Mutations in a 68-residue minibinder against the Rickettsia bellii UPF0235 protein A1I_04385

Target sequence: MKFFVYNPLLKTASLNIKVKAAAKSNDIKEFIIINDVLHLKLSIKAHAQQGKANEEIINFLAKEWQLLRSNLEITKGHTNSLKTILIKNIDEEYLNLILKPYIK

Starting binder sequence: DEELERAVRKFERAAREFKRNPNERTARKALRFAFRGYRLSADRPEARRQLLRKVQGFVDLVQKLRNQ

Structure prediction before any mutation:
């Protein structure tokens, strides 16, 4: 079971997330299994209105992971708590390092 | 280069703080400095390798404590 899907030719990764909007704080929790697919659980303070949560997700992850905001994109689930993040210009080793603390 | 060295020093300080007071806040602070150092080391493969060894040790510690 993979934590993300990596394309070594493009140096991109797709990461599935589960988002709780309107939370008390922005936080990265742990990986959980939903329908046999791993999702990284996030809580985000923004309400799930008209892309505000999506923008805050990108801003938050970019800061936490020291990535450029322009290299992060939500590609699926724009209006759904289950989303896919595309991460561009990333080494697989670096992404493994970023995600390892959230793996139980 | 001075930025890289500063990020590494801040990571080491934050990692020591985590060891004294293990919690999510102190772990996250140390990891942010580690990630910054990694980004700053892109053109310095030897420095990057040294940083990754330190960061891997720290991440292993965080995981060990979470699994208790």
């Amino acid at each position: 079971m993979k934590f993300f899907v990596y394309n070594p030719l493009l140096k991109t990764a797709s990461l599935n997330i589960k988002v709780k909007a309107a939370a008390k704080s922005n936080d990265i929790k742990e990986f959980i299994i939903i329908n046999d697919v791993l999702h990284l659980k996030l809580s985000i303070k923004a309400h799930a209105q008209q892309g505000k949560a999506n923008e805050e997700i990108i801003n938050f992850l970019a800061k936490e992971w020291q990535l450029l905001r322009s290299n992060l994109e939500i590609t699926k689930g724009h209006t759904n708590s289950l989303k896919t993040i595309l991460i561009k210009n990333i080494d697989e080793e670096y992404l493994n390092l970023i995600l390892k603390p959230y793996i139980k | 280069d001075e930025e890289l060295e500063r990020a590494v020093r801040k990571f080491e300080r934050a990692a020591r703080e985590f060891k004294r007071n293990p919690n999510e806040r102190t772990a996250r602070k140390a990891l942010r400095f580690a990630f910054r150092g990694y980004r700053l080391s892109a053109d310095r493969p030897e420095a990057r390798r040294q940083l990754l060894r330190k960061v891997q040790g720290f991440v292993d510690l965080v995981q060990k404590l979470r699994n208790q």

The site lay mainly on two helical stretches of the target, around E64 and W65 and from Y94 to Y102, with adjoining loops. On binder helix 2, R28 formed salt bridges with target D27 and E64, and F35 rested against target W65, Q66, Y94 and I98. Binder helix 3 ran along target L97, K100 and P101. All structures and binding outcomes described here were predicted, not measured.

The first candidate, R32T with L52R, was predicted to bind more tightly than the starting design. On helix 2, threonine removed a positive charge near target K63 and only grazed E64 and Q66. On helix 3, R52 replaced a marginal leucine contact with a salt bridge to target E93. Either change could have helped, and both were kept.

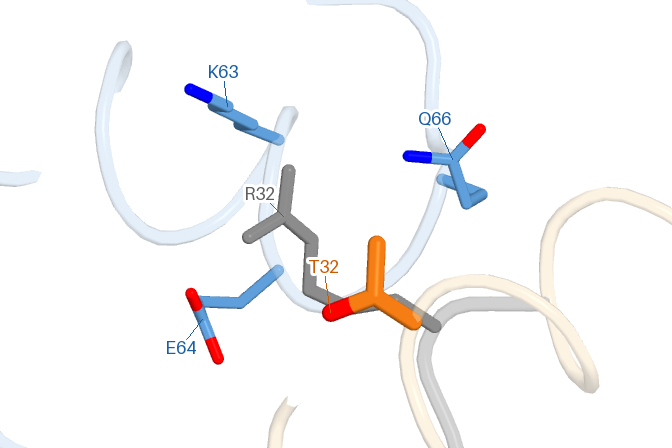
R32T beside target K63, E64 and Q66, with the old side chain gray, the new one orange and target residues blue. The close-ups each come from a single predicted structure, whose polar contacts are dashed; the text goes by what most predictions agree on, which may be fewer bonds.

With V59Y and Q63W in place, predicted engagement was far worse than for the best design so far. Binder V59 had nestled against target L97, K100 and P101, while Q63 hydrogen-bonded to the backbone of target I103. No reliable pose emerged, possibly because two large aromatic rings overcrowded this face of helix 3.

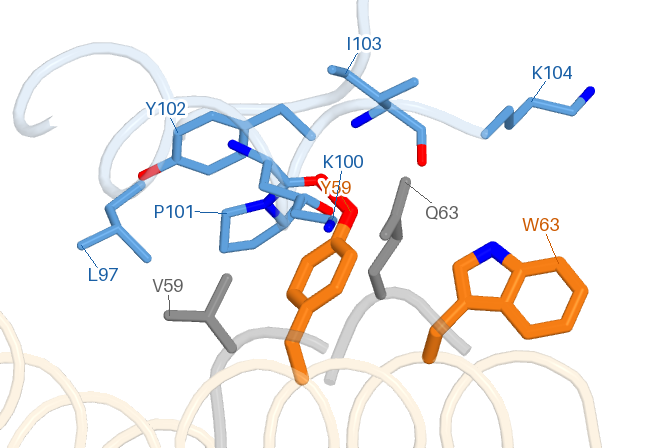
V59Y and Q63W with target L97 and K100 through K104.

The L31M and T32N form also performed far worse in the prediction. Binder L31 had contacted target P101, and T32 had sat at the edge of E64 and Q66. The complex could not be placed with confidence, leaving the share of each helix 2 mutation unknown.

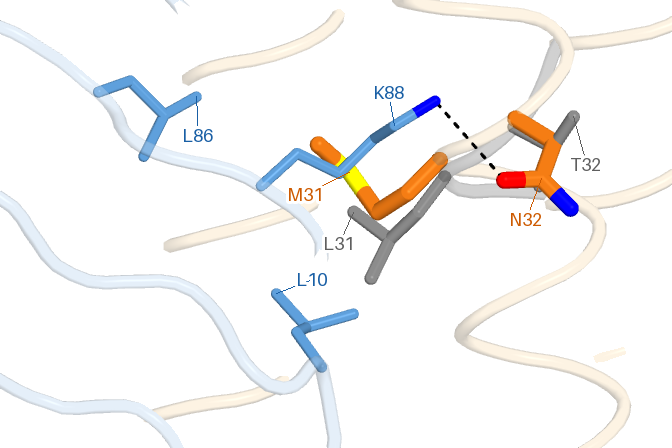
L31M and T32N near target L10, L86 and K88, with the earlier binder overlaid on the new pose.

Swapping in R52L, Q56S and V59A left a much weaker predicted binder, without a dependable pose. The mutations removed the salt bridge to target E93 and shortened two side chains that touched target L97. Together they may have stripped too much contact from helix 3.

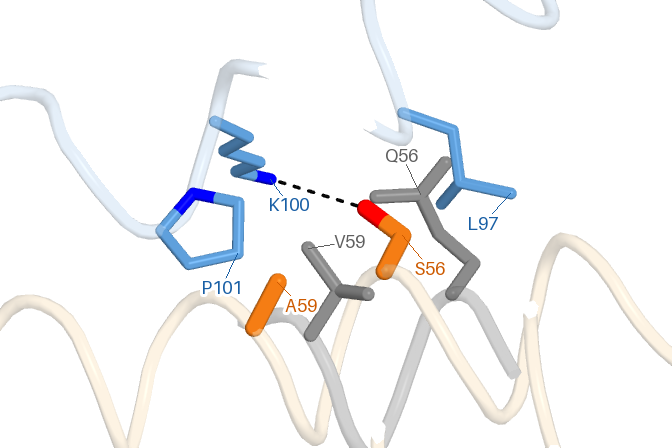
V59A and Q56S with target L97, K100 and P101.

Under R36N and N67D, predicted binding was essentially unaffected, and the pair was not kept. Binder R36 had hydrogen-bonded to target Q66, and N67 had touched target K104; neither replacement held a steady contact. The pose shifted, and binder R28 lost target D27 while gaining Q66. The contacts did not explain why these losses cost so little.

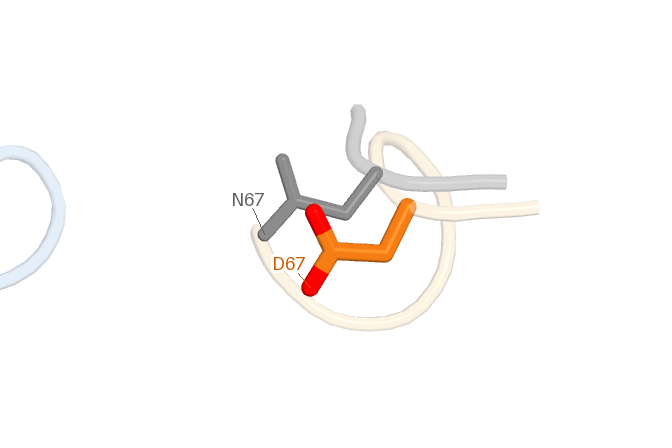
N67D, with the earlier binder overlaid on the new pose and no target residue near enough to draw.

The F35N and N67D candidate was predicted to bind far more weakly than the best design so far. Binder F35 had lain against target W65, Q66, L97 and I98, and the new pose was uncertain. Because N67D had been tolerated in the previous candidate, replacing the aromatic ring with a small polar amide was the likelier cause.

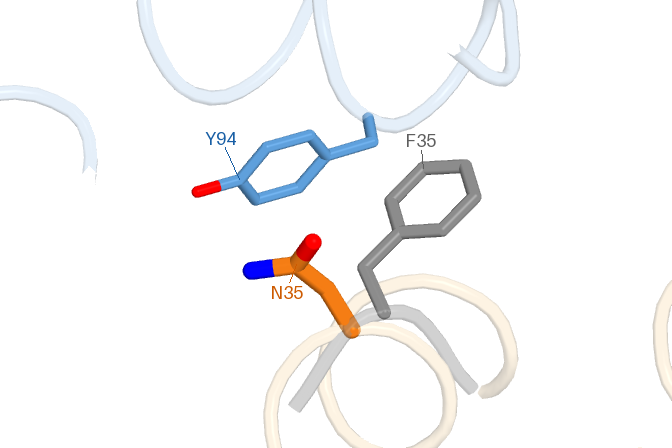
F35N near target Y94, with the earlier binder superimposed on the new pose.

With R28K and R52L in place, the target was engaged better in the model, and both were carried forward. Binder K28 kept the salt bridge to target E64 but lost D27, while the restored L52 traded target E93 for packing against Y94. Binder T32 and Y38 gained hydrogen bonds to target Q66 and D91, respectively, although other hydrogen bonds disappeared. The E93 salt bridge thus appeared dispensable.

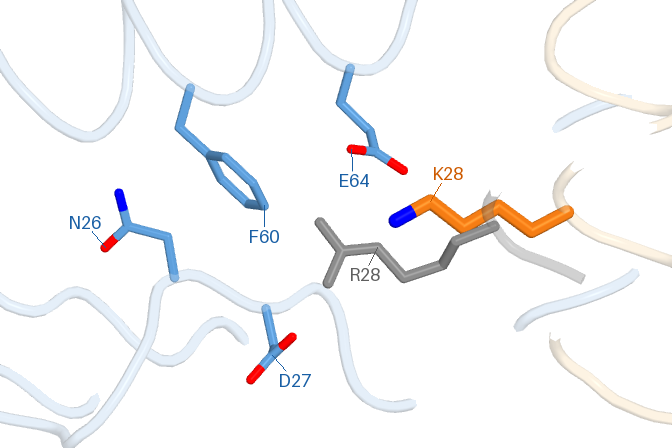
R28K with target N26, D27, F60 and E64.

Against the target, the F35Q and L51Y form was computed to perform far worse. Binder L51 had made no steady contact, whereas F35 had touched target E64, W65, Q66 and I98. A second amide at position 35 again gave no trustworthy pose, suggesting that this patch needed a large nonpolar group, though L51Y may have contributed.

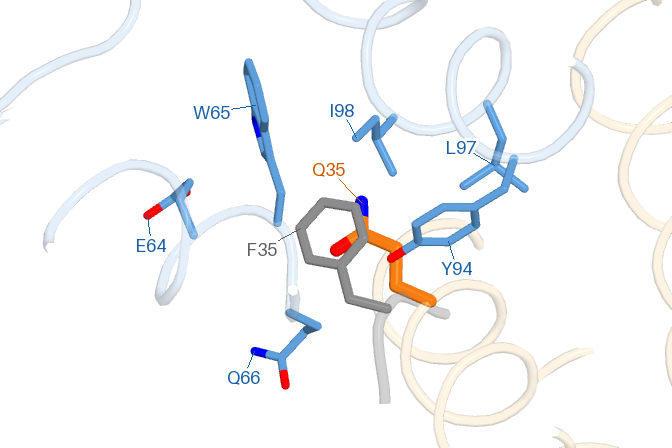
F35Q with target E64, W65, Q66, Y94, L97 and I98.

Introducing K28R, T32R and Y38I gave a far stronger predicted binder, which became the best design so far. Binder R28 bridged target D27 and E64 again and hydrogen-bonded to the N26 backbone. Binder R32 returned to the vicinity of target K63, but now also paired with E64. Binder I38 gave up the tyrosine's hydrogen bonds to target D91 and retained contact with Y94. Two arginines around the acidic patch plausibly outweighed the repulsion, although no mutation was tested alone.

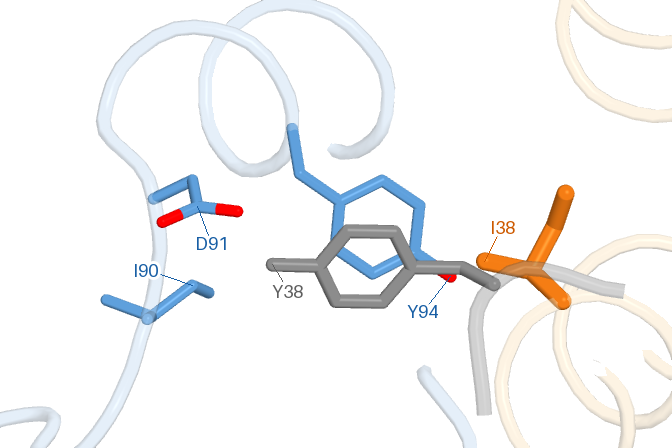
Y38I with target I90, D91 and Y94.

Under V8A, D43G and V59A, the modelled interaction was strongly disfavoured. Binder A59 kept target K100 and P101 but no longer reached L97, and binder L52 lost target Y94. Positions 8, in helix 1, and 43, in a loop, had no steady target contact before or after, so any harm from them may have come through the binder's fold.

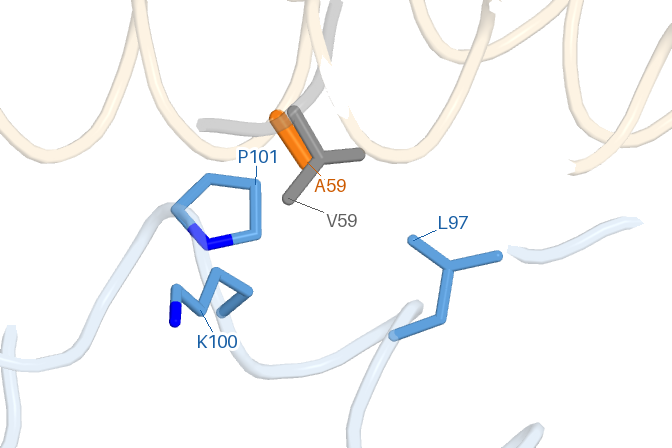
V59A with target L97, K100 and P101.

The R48K and V59A candidate was expected to bind more weakly than the best design so far. Neither residue at position 48 of helix 3 held a steady contact. Binder position 59 again lost target L97, and L52 lost Y94. New contacts from binder V62 and Q63 apparently did not compensate.

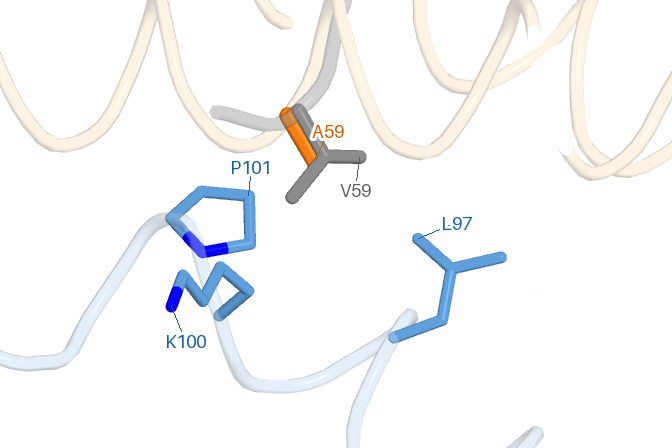
V59A beside target L97, K100 and P101.

With E24L, V59A and L65W in place, predicted engagement was slightly better, and all three were kept. Binder L24 brushed target D27, W65 made no steady contact, and A59 once more lacked target L97. Binder V62 gained target P101, while R66 gained Y102 and the K29 backbone. Removing a negative charge near D27 may have helped. Given its earlier showings, V59A seemed tolerable only in suitable company.

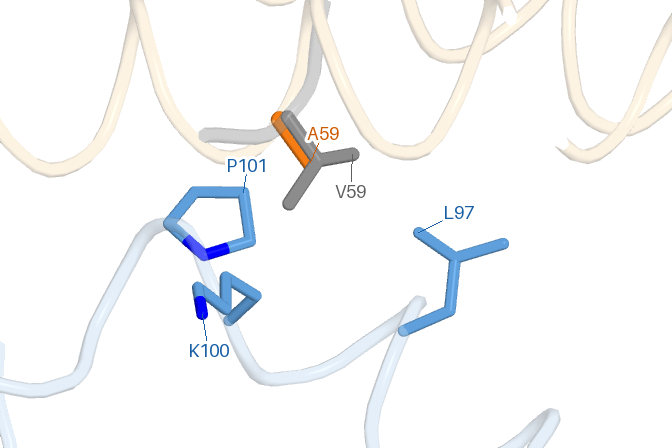
V59A alongside target L97, K100 and P101.

The R32N, R39Y and R66Q form performed far worse in the prediction and had no reliable pose. Binder R32 had paired with target E64, R39 had grazed Q66, and R66 had hydrogen-bonded to the backbones of target K29 and P101. The shorter, neutral amides probably could not replace the reach and charge of arginine.

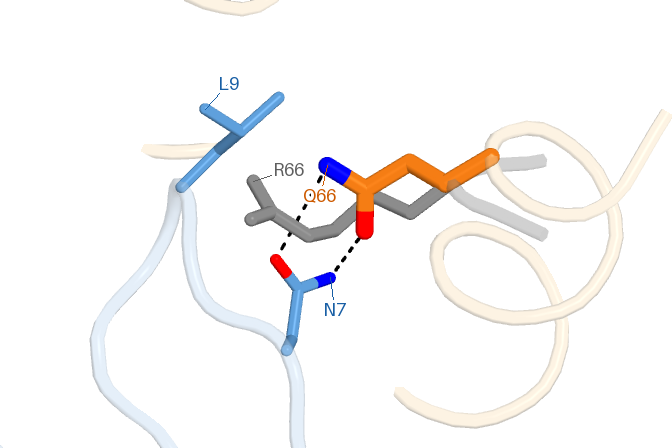
R66Q near target N7 and L9, with the earlier binder overlaid on the new pose.

Swapping in A34G and D60S left a slightly stronger predicted binder, and both were kept. Position 34 of helix 2 had no steady target contact in either form, while S60 on helix 3 replaced a salt bridge to target K100 with simple packing. These contacts did not account for the gain.

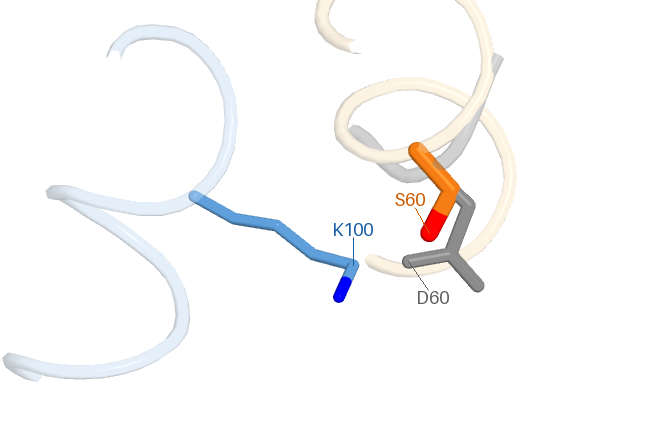
D60S with target K100.

This last candidate was the best overall, with a confidently modelled interface and far better predicted binding than the start. Its net mutations were E24L, A34G, Y38I, V59A, D60S and L65W.

Final binder sequence: DEELERAVRKFERAAREFKRNPNLRTARKALRFGFRGIRLSADRPEARRQLLRKVQGFASLVQKWRNQ

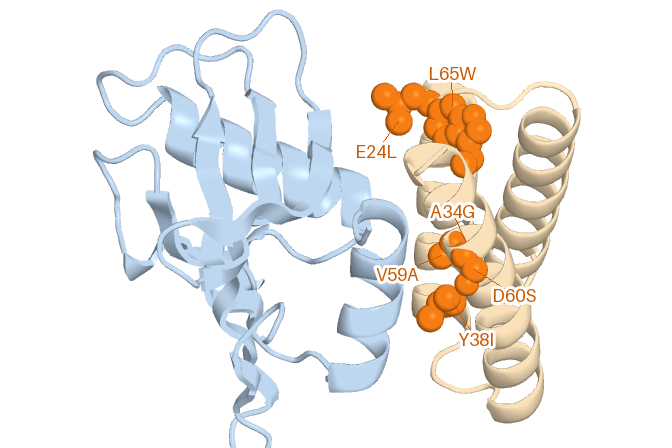
The final complex, with the target pale blue, the binder pale orange and side chains that differ from the start as orange spheres.

Taken together, the predictions favoured a nonpolar centre bordered by arginines. On binder helix 2, this meant phenylalanine at 35 against target W65 and I98, aliphatic residues at 31 and 38 against P101 and Y94, and arginines at 28 and 32 paired with E64. Binder R36 and R39 added hydrogen bonds to target Q66. On helix 3, the favoured design placed L52 and V55 against target Y94 and L97, a compact residue at 59 against P101, and the hydrogen-bond donors Q63 and R66 against the target backbone. Salt bridges to target D91, E93 and K100 appeared optional. The predictions argued against polar amides at binder position 35 and, on the evidence of combined mutations only, against bulky aromatics at 59 and 63, shortening several helix 3 contacts at once, or replacing the arginines at 32, 39 and 66 together.